# Editing a minibinder against a cell wall-binding protein

The starting design was a 64-residue minibinder that laid its second and third helices against a cell wall-binding protein from a Microbacteriaceae bacterium. None of these binders was made or tested; all structures and binding effects were computed.

The target, possibly a single domain of the protein: MVAVGTGTNTIATSNDGINWIGRGATTFTNNGNGAAWNGSLWVAVGTGGNTIATSNDGINWTGVTNSTSIFGTSGSIGYGVAWNGSRWVAVGTAGATFTSPIVYSSDGVSWSNISNTNVFGTSTGTGYGVAWNGSLWVAVGSGTGNTIATSPDGINWTGRGLYRIWRSVEWFSLGSCRYSWCDIYFSNCIFK

The starting binder: DKLIISMSASDMKNPKPVLLRAALKIIIELGGPTEEAIKLIEKLFKEFKKEAKKNDSFTFEFDF

The predicted pose of the binder on its target:
């Protein structure tokens, strides 16, 4: 078993789910955010030195070459990863040209952008979580558009809405409701 | 048979990752982005917005 987190150890392992051994913070110097196992390989995502790393045993980790460029070039963060029996999918920040908030891989080492890189909006969005439900990939994220995306194959993704309700929550957190009544109208709202 | 989401004071200052991951959990538990899942997520977001005005914490429960 592999667990990821923050602190002195960003990766830990256990043989029994009860007794845990810390594996240091060299693979991810800041955070481990997610990990998944495919029967042969661990893939983990996080931040600090690497955004994606692989391991055969959960103990010895290799950062994916140029993984900081997969989720952007500065402040890059991997947030989630899952395996569906055939394909890895990972989510994170997207900041630079040719990056995507969702990426996929067959081997955990070579990663590709999804077909619709604007799934969470027209500029760089962020994926915060991903899972396979047995039939469908589901990802959640934030940007200028959709907050939910789905895919049958991990490559071709469709945005699934919740934009209006999520924008209301996001604007509340910023202390503003400027656009909550003006989805159809392009500029300043009259506050009531 | 319950979904329980709890947010501390620090989560209330940066609620986006927690709320979105809770939405993912709802979608997985209900078998996809079904009408039922979407309605539950809308309820979660509306309740968060309401409680965040009053409190530095938030708890959400739903029985499946």
């Amino acid at each position: 078993m592999v667990a990821v987190g923050t602190g002195t150890n960003t990766i830990a392992t256990s043989n029994d789910g009860i007794n845990w051994i810390g594996r240091g913070a060299t693979t991810f110097t800041n955070n481990g955010n997610g990990a998944a196992w495919n029967g042969s390989l661990w893939v983990a995502v996080g931040t600090g030195g690497n955004t994606i790393a692989t391991s055969n045993d959960g103990i010895n980790w290799t950062g994916v070459t140029n993984s900081t460029s997969i989720f952007g070039t500065s402040g890059s963060i991997g947030y989630g990863v899952a395996w569906n029996g055939s394909r890895w999918v990972a989510v994170g920040t997207a900041g630079a040209t040719f990056t995507s908030p969702i990426v996929y891989s067959s081997d955990g080492v070579s990663w590709s952008n999804i077909s619709n890189t604007n799934v969470f909006g027209t500029s760089t969005g962020t994926g915060y979580g991903v899972a396979w439900n047995g039939s469908l990939w589901v990802a959640v994220g934030s940007g200028t558009g959709n907050t939910i995306a789905t895919s049958p194959d991990g490559i071709n993704w469709t945005g699934r809405g919740l934009y209006r309700i999520w924008r209301s929550v996001e604007w509340f957190s910023l202390g503003s409701c400027r656009y909550s009544w003006c989805d159809i109208y392009f500029s300043n709202c009259i506050f009531k | 048979d319950k979904l329980i989401i709890s947010m501390s004071a620090s989560d209330m200052k940066n609620p986006k990752p927690v709320l979105l991951r809770a939405a993912l959990k709802i979608i997985i538990e209900l078998g996809g982005p079904t009408e039922e899942a979407i309605k539950l997520i809308e309820k979660l977001f509306k309740e968060f917005k309401k409680e965040a005005k009053k409190n530095d914490s938030f708890t959400f429960e739903f029985d499946f």

Binder helix 2 covered a largely nonpolar stretch of target strands, pressing Leu20, Leu24 and Ile27 against a surface that included the target's Tyr128, Val138, Val140 and Ile148. The binder's Lys16 and Arg21 added polar links. Helix 3 ran along the target's Leu162, Ile165 and Trp166 and on to a target helix bearing Val169 and Phe172.

Each step edited the baseline, meaning the best design up to that point.

## Step 1: P17F and F48G

Together, P17F and F48G were predicted to weaken binding. In binder helix 2, Pro17 had rested on target Tyr128, and the larger phenylalanine also reached the target's Asn33, Tyr79 and Ser187. In helix 3, glycine gave up the contact between Phe48 and target Val169, and the binder shifted. Glycine both removes nonpolar surface and tends to destabilize helices, which may have outweighed the new contacts, although either edit could have been responsible.

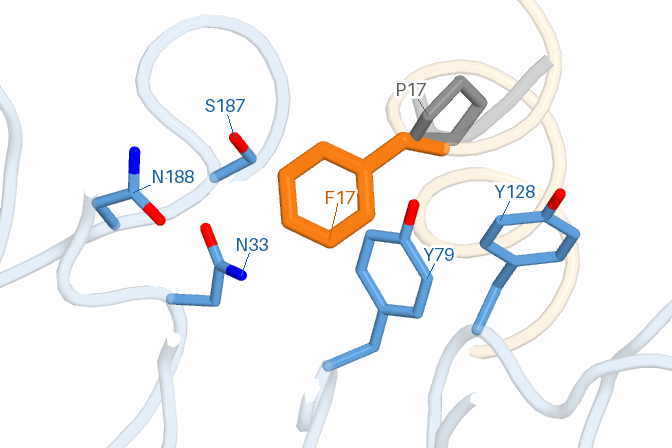
P17F near target Asn33, Tyr79 and Tyr128, with the old binder overlaid on the new pose, the old side chain in gray, the new one in orange and target residues in blue. The close-ups each come from a single predicted structure, whose polar contacts are dashed; the text counts only contacts that most of the models share.

## Step 2: I27N and E42D

Computed binding went down sharply with I27N and E42D, and the binder could no longer be placed reliably. Its Ile27 had covered target Val138 and Ile148, while its Glu42 had lain along target Leu162 and Ile165. A polar amide is a poor partner for aliphatic side chains, and aspartate has less reach than glutamate, so both edits plausibly reduced nonpolar contact.

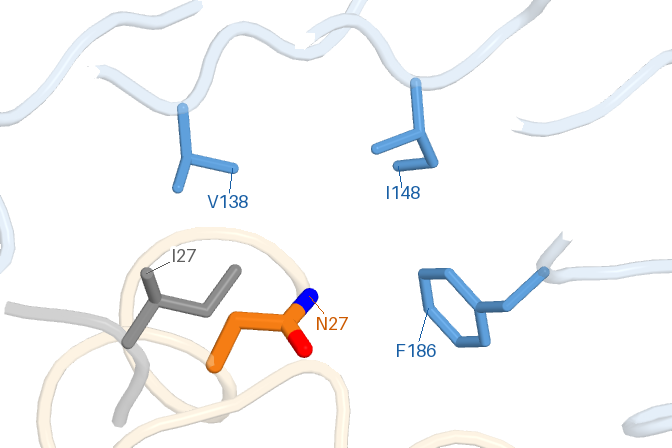
I27N beside target Val138, Ile148 and Phe186.

## Step 3: L20T and E42G

The pair L20T and E42G scored far below the baseline. Binder Leu20 had been nestled among the target's Tyr128, Val140, Gly141 and Trp166. Threonine was probably too short and polar for that space, and glycine removed the helix 3 side chain that had met target Leu162 and Ile165. No dependable model of the complex emerged to show which mattered more.

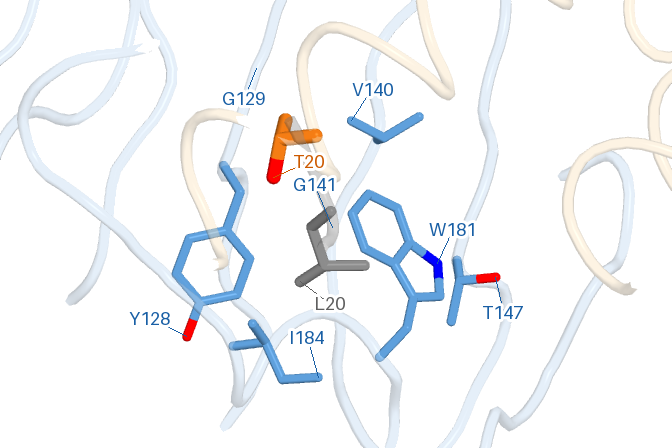
L20T with target Tyr128, Val140, Gly141 and Thr147.

## Step 4: P15L, L24F, E42Q and K49Y

The combination of P15L, L24F, E42Q and K49Y was strongly disfavored by the calculation, and its binding geometry was uncertain. The binder's Pro15 and Lys49 had only grazed the target, whereas its Leu24 had fitted against target Gly129, Val130, Ala131, Val138 and Val140. A rigid aromatic ring may have been too bulky there, though the other edits could have contributed.

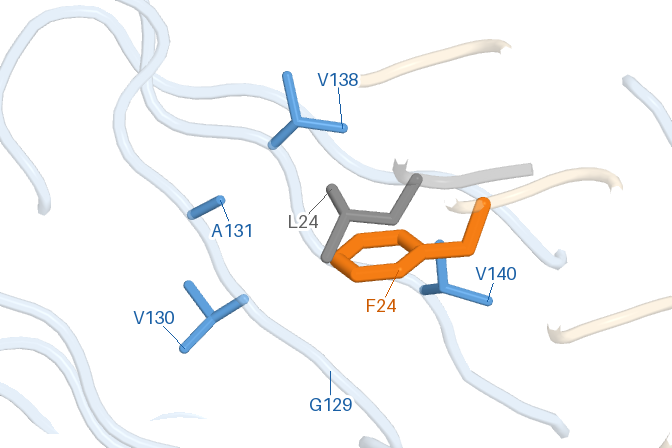
L24F against target Gly129, Val130, Ala131, Val138 and Val140.

## Step 5: K16L, L20M, T34N and K49A

With K16L, L20M, T34N and K49A, predicted affinity rose, and this design became the baseline. Binder Leu16 stayed on target Tyr128 but lacked the lysine's hydrogen bond to target Ser142 and salt bridge to target Glu170. Binder Met20 still met the target's Tyr128 and Val140 and now reached Thr147. Both positions lost target Trp166, while the binder's Asn34 and Ala49 made little or no contact.

The contacts alone did not explain the gain. The binder moved, so a nonpolar leucine and a flexible methionine may simply have suited the new fit.

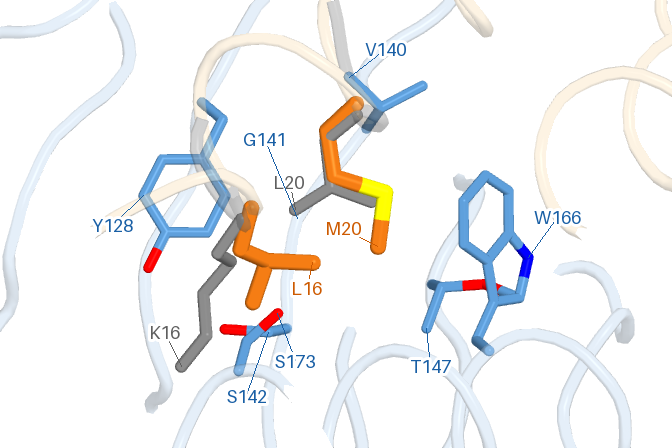
L20M and K16L near target Tyr128, Val140, Ser142 and Thr147.

## Step 6: P15I, G32A, F45Y and F48N

Introducing P15I, G32A, F45Y and F48N was predicted to weaken binding greatly, leaving no trustworthy pose. In the baseline, binder Gly32 had only brushed target Asn133, binder Phe45 had skimmed target Ile165, and the other positions had lacked steady partners. Lost contacts therefore explained little. Making helix 3 more polar or restricting a loop glycine might have disturbed the binder's own shape.

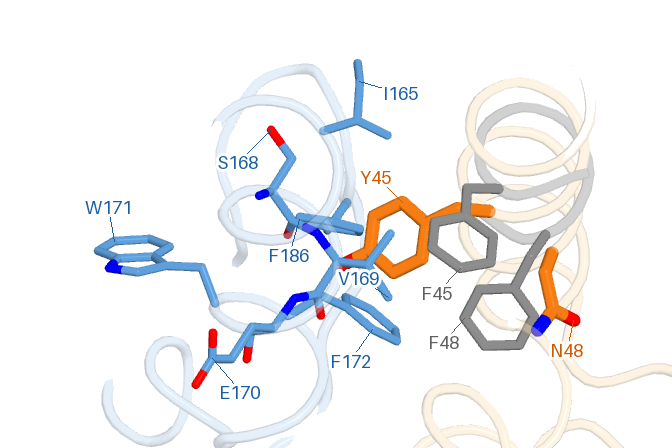
F45Y and F48N, with the variant overlaid on the earlier pose, near target Ile165, Val169 and Phe172.

## Step 7: L16V and I41V

L16V and I41V left computed binding about the same and were not kept. Binder Val16 retained target Tyr128 and added Trp166, while Val41 in helix 3 lost a marginal contact with target Leu162. As the binder shifted, its Pro17 also reached target Tyr79. Smaller aliphatic side chains seemed tolerable at both edited positions.

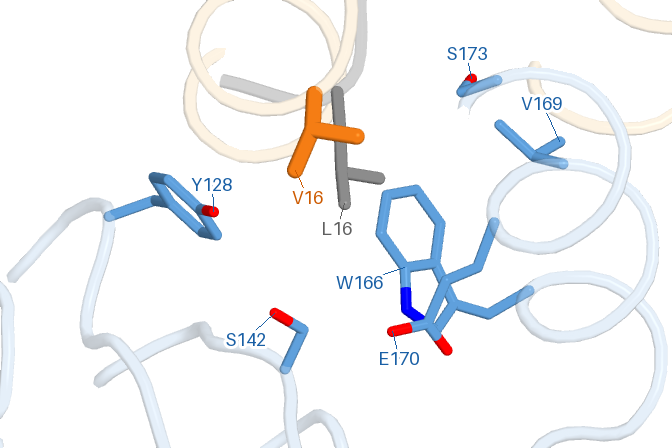
L16V beside target Tyr128, Ser142 and Trp166.

## Step 8: P15M, A23N, E42D and A49L

The variant carrying P15M, A23N, E42D and A49L scored roughly level with the baseline, which stayed in place. The binder's Met15 and Leu49 both reached target Trp181, and its Asn23 met target Trp166, but the shorter Asp42 nearly lost target Ile165. The added contacts brought no net benefit. Since E42D was tolerated in this setting, I27N became the likelier cause of the loss in step 2.

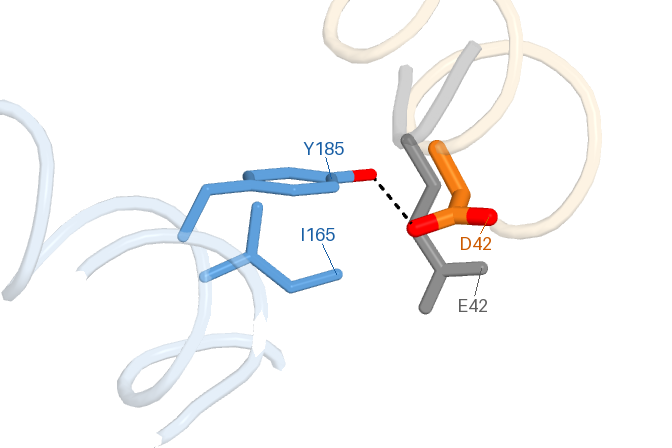
E42D with target Ile165 and Tyr185.

## Step 9: L40K and N55S

The calculation favored L40K and N55S, and both were carried forward. Asn55, in a binder loop, had lacked a steady partner; in the shifted pose, Ser55 formed a backbone hydrogen bond with target Arg178. Position 40 in helix 3 stayed off the interface, where lysine may have suited the solvent better than leucine. Either change could have supplied the gain.

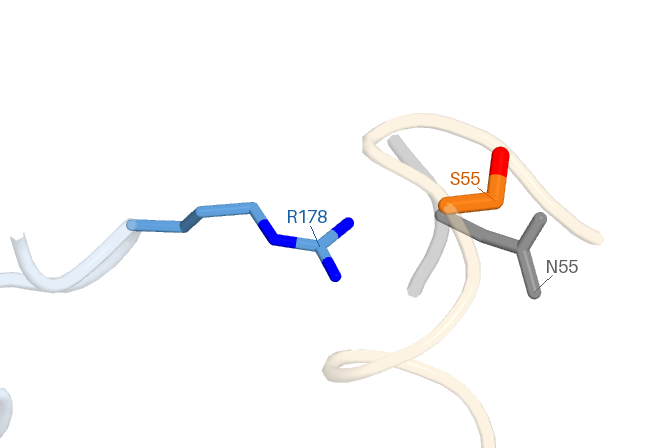
N55S near target Arg178, with the old binder overlaid on the new pose.

## Step 10: P15M and F45M

Predicted affinity fell steeply with P15M and F45M. Binder Phe45 had by now settled against target Trp166 and Val169, and methionine kept only the valine. Binder position 15 had no steady partner before or after. Because P15M had been tolerated in step 8, losing the broad aromatic face in helix 3 was the more probable cause.

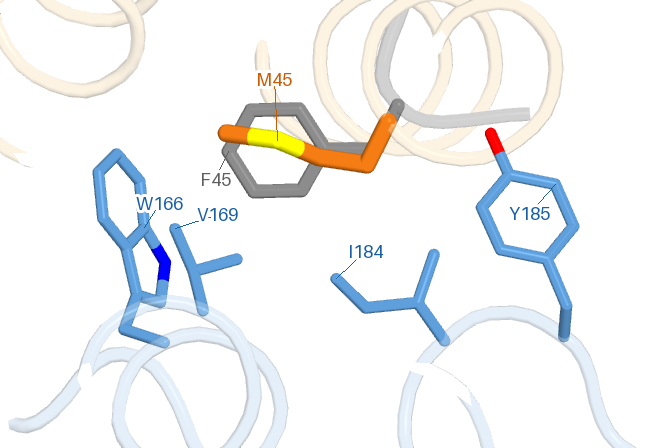
F45M beside target Trp166 and Val169.

## Step 11: M20H and F45Y

M20H with F45Y scored far below the baseline. Binder His20 met target Tyr128 and Val140 as methionine had, but brought polar ring nitrogens to a nonpolar patch. Binder Tyr45 lost the phenylalanine's hold on target Trp166 and Val169. Burying polar groups without partners is costly, which could account for trouble at either site.

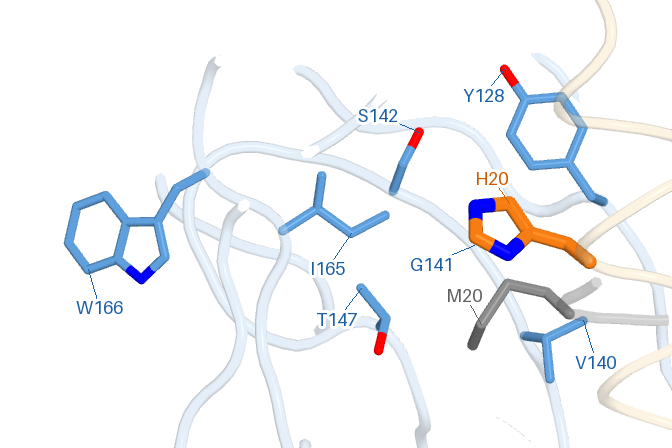
M20H among target Tyr128, Val140, Gly141 and Thr147.

## Step 12: L16E, M20L, R21K and S55N

Combining L16E, M20L, R21K and S55N made little difference to predicted affinity, so the baseline stood. Binder Glu16 kept target Tyr128 and hydrogen-bonded to Ser142, while binder Leu20 added target Gly141 and Ile165. On the other hand, binder Lys21 leaned on target Tyr128 without the arginine's hydrogen bond to its backbone, and binder Asn55 lost the link to target Arg178. Gains and losses may have cancelled.

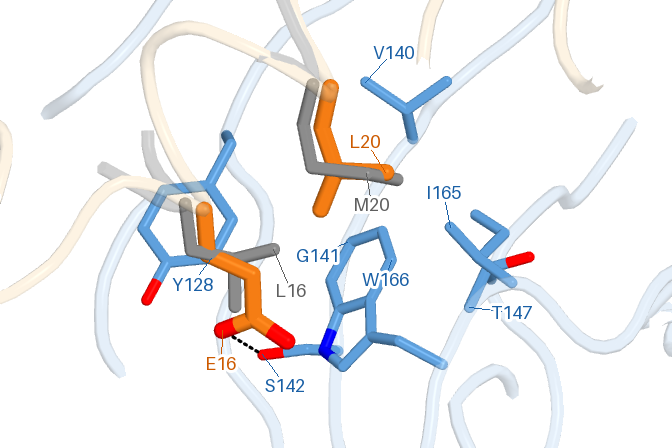
M20L and L16E near target Tyr128, Val140, Ser142 and Ile165.

## Step 13: N14L and I27H

After N14L and I27H, computed binding dropped a long way. Binder loop position 14 remained off the interface. In helix 2, His27 kept target Ile148 but lost Val138. Read alongside step 2, this suggested that the patch preferred an aliphatic partner to a polar one, although neither replacement was tried alone.

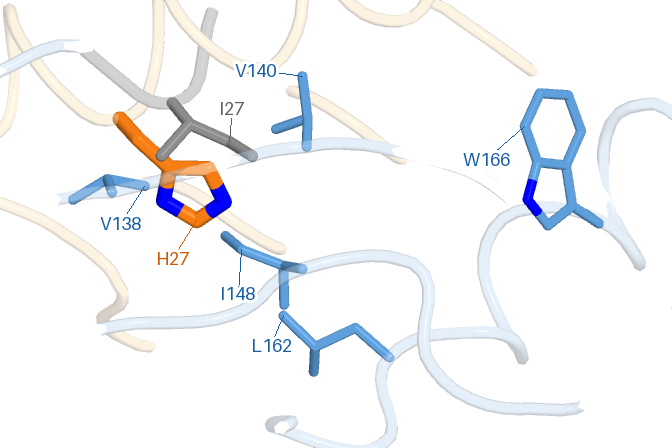
I27H with target Val138, Val140 and Ile148.

## Step 14: R21K and F48L

R21K and F48L were predicted to strengthen binding and entered the baseline. Binder Arg21 had hydrogen-bonded to the backbone of target Tyr128. Lysine instead lay against that tyrosine and bonded to the backbones of target Asn33 and Tyr79, using both its carbon chain and its amino group. Binder Leu48 met target Phe172, where phenylalanine had lacked a steady partner.

The accompanying shift brought binder Leu19 onto target Phe172 and binder Pro15 onto target Trp181, though binder Phe45 left target Trp166. Lys21 had not formed these bonds in step 12, so its value probably depended on the surrounding sequence and pose.

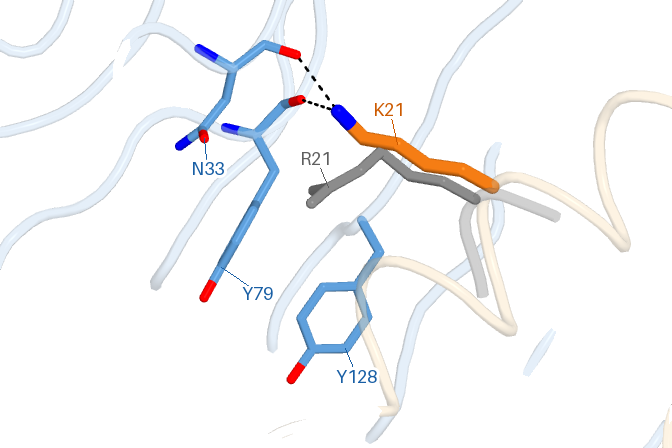
R21K beside target Asn33, Tyr79 and Tyr128.

## Step 15: P17Y and N34I

P17Y and N34I were heavily disfavored by the calculation. Binder Tyr17 touched the same target residues as proline, Tyr79 and Tyr128, and Ile34 in the binder loop made only glancing contacts. However, binder Lys21 traded its bond to target Asn33 for one to the Tyr128 backbone and no longer lay along that residue. As was possible in step 1, a large ring at binder position 17 may have pushed helix 2 out of place.

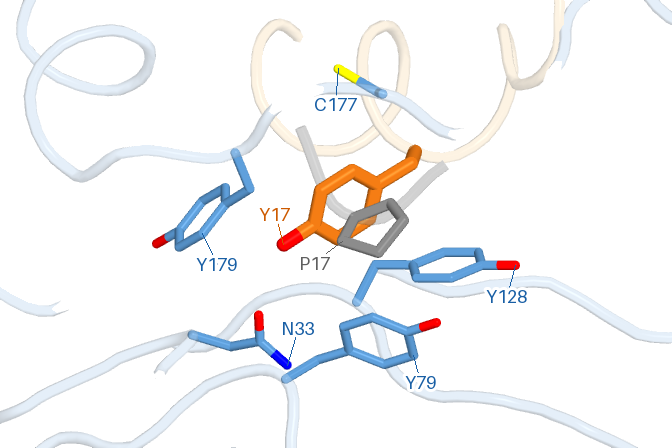
P17Y near target Asn33, Tyr79 and Tyr128.

## Step 16: L24F, I38T, I41F and A49G

The set L24F, I38T, I41F and A49G scored far below the baseline, with no reliable placement on the target. In helix 3, Ile38, Ile41 and Ala49 had contacted target Tyr163, Ile165 and Phe172, respectively, and the edits put each pairing at risk. Phenylalanine at binder position 24 may again have crowded the target strands, but its effect could not be separated from the others.

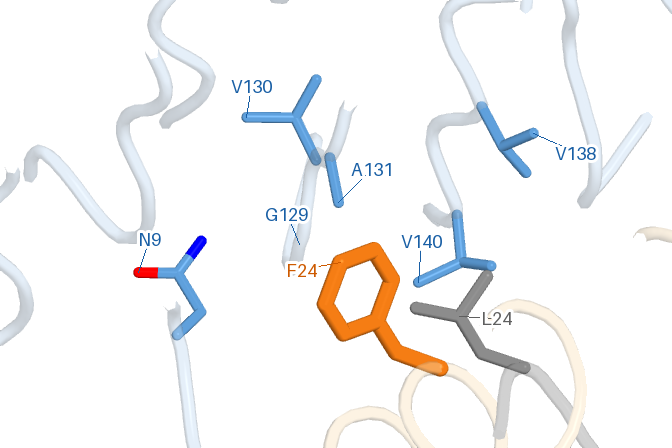
L24F with target Gly129, Ala131, Val138 and Val140.

## Step 17: L16M and I41Q

Predicted affinity fell with L16M and I41Q. Binder Leu16 had bridged the target's Tyr128, Trp181 and Tyr185, whereas methionine kept only Tyr128. Binder Gln41 retained target Ile165 and gained Trp166, including a hydrogen bond to its backbone. Meanwhile, the binder's Leu19 left target Phe172, and its Glu42 and Phe45 left target Ser168. The new bond apparently did not repay these losses.

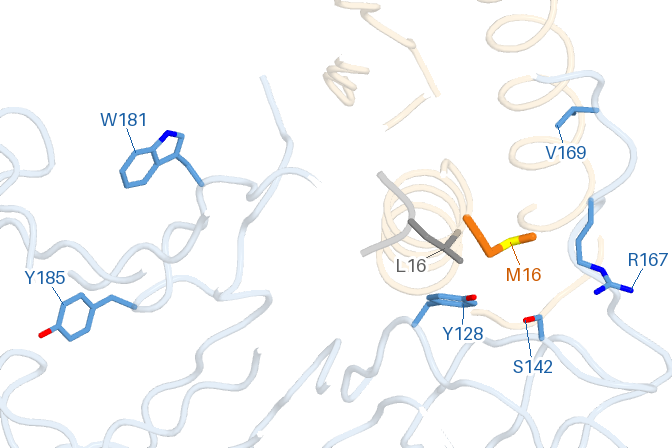
L16M among target Tyr128, Trp181 and Tyr185.

## Step 18: L16I and E35R

With L16I and E35R, computed binding held roughly steady, and neither edit was adopted. Binder Ile16 kept target Tyr128 and Trp181 but lost Tyr185. Position 35 in helix 3 only brushed target Tyr163 with either charge, suggesting that it was too peripheral for the reversal to matter much.

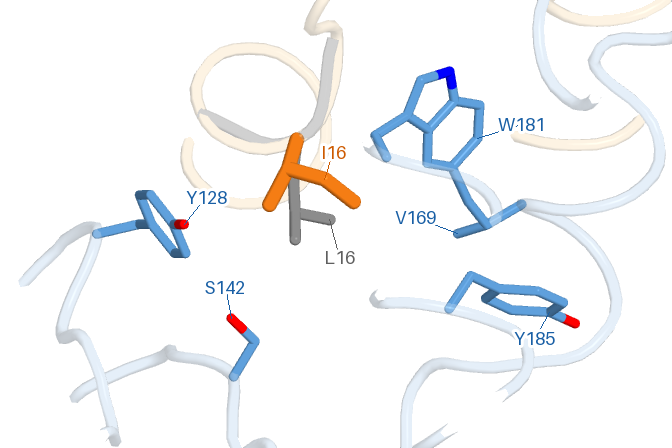
L16I beside target Tyr128, Trp181 and Tyr185.

## The final design

The best design came from step 14 and scored far above the start in the calculation. It carried K16L, L20M, R21K, T34N, L40K, F48L, K49A and N55S, and its interface was predicted with confidence.

The final binder: DKLIISMSASDMKNPLPVLMKAALKIIIELGGPNEEAIKKIEKLFKELAKEAKKSDSFTFEFDF

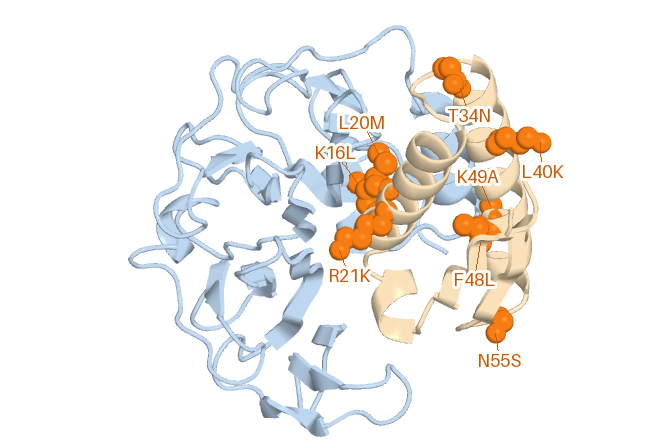
The whole final complex, with the target in pale blue, the binder in pale orange and side chains that differ from the start as orange spheres.

## What the predictions favored

On binder helix 2, the predictions favored a nonpolar ridge over the target strands: methionine or leucine at 20 against target Tyr128 and Val140, leucine at 24 against target Ala131, Val138 and Val140, and isoleucine at 27 against target Ile148. Binder position 16 was more permissive, with leucine reaching a cluster of target aromatics and valine or isoleucine also tolerated. Proline suited position 17, and lysine at 21 could hydrogen-bond to the target backbone.

On binder helix 3, the favored design placed Ile38 and Ile41 against target Tyr163 and Ile165, Phe45 against target Val169, and Leu48, Ala49 and Ala52 around target Phe172.

Because edits always came in groups, lessons about single positions remained inferences. The recurring changes to avoid in the binder were polar side chains at 20 or 27, aromatic rings at 17 or 24, tyrosine or methionine at 45, and glycine or asparagine at 48.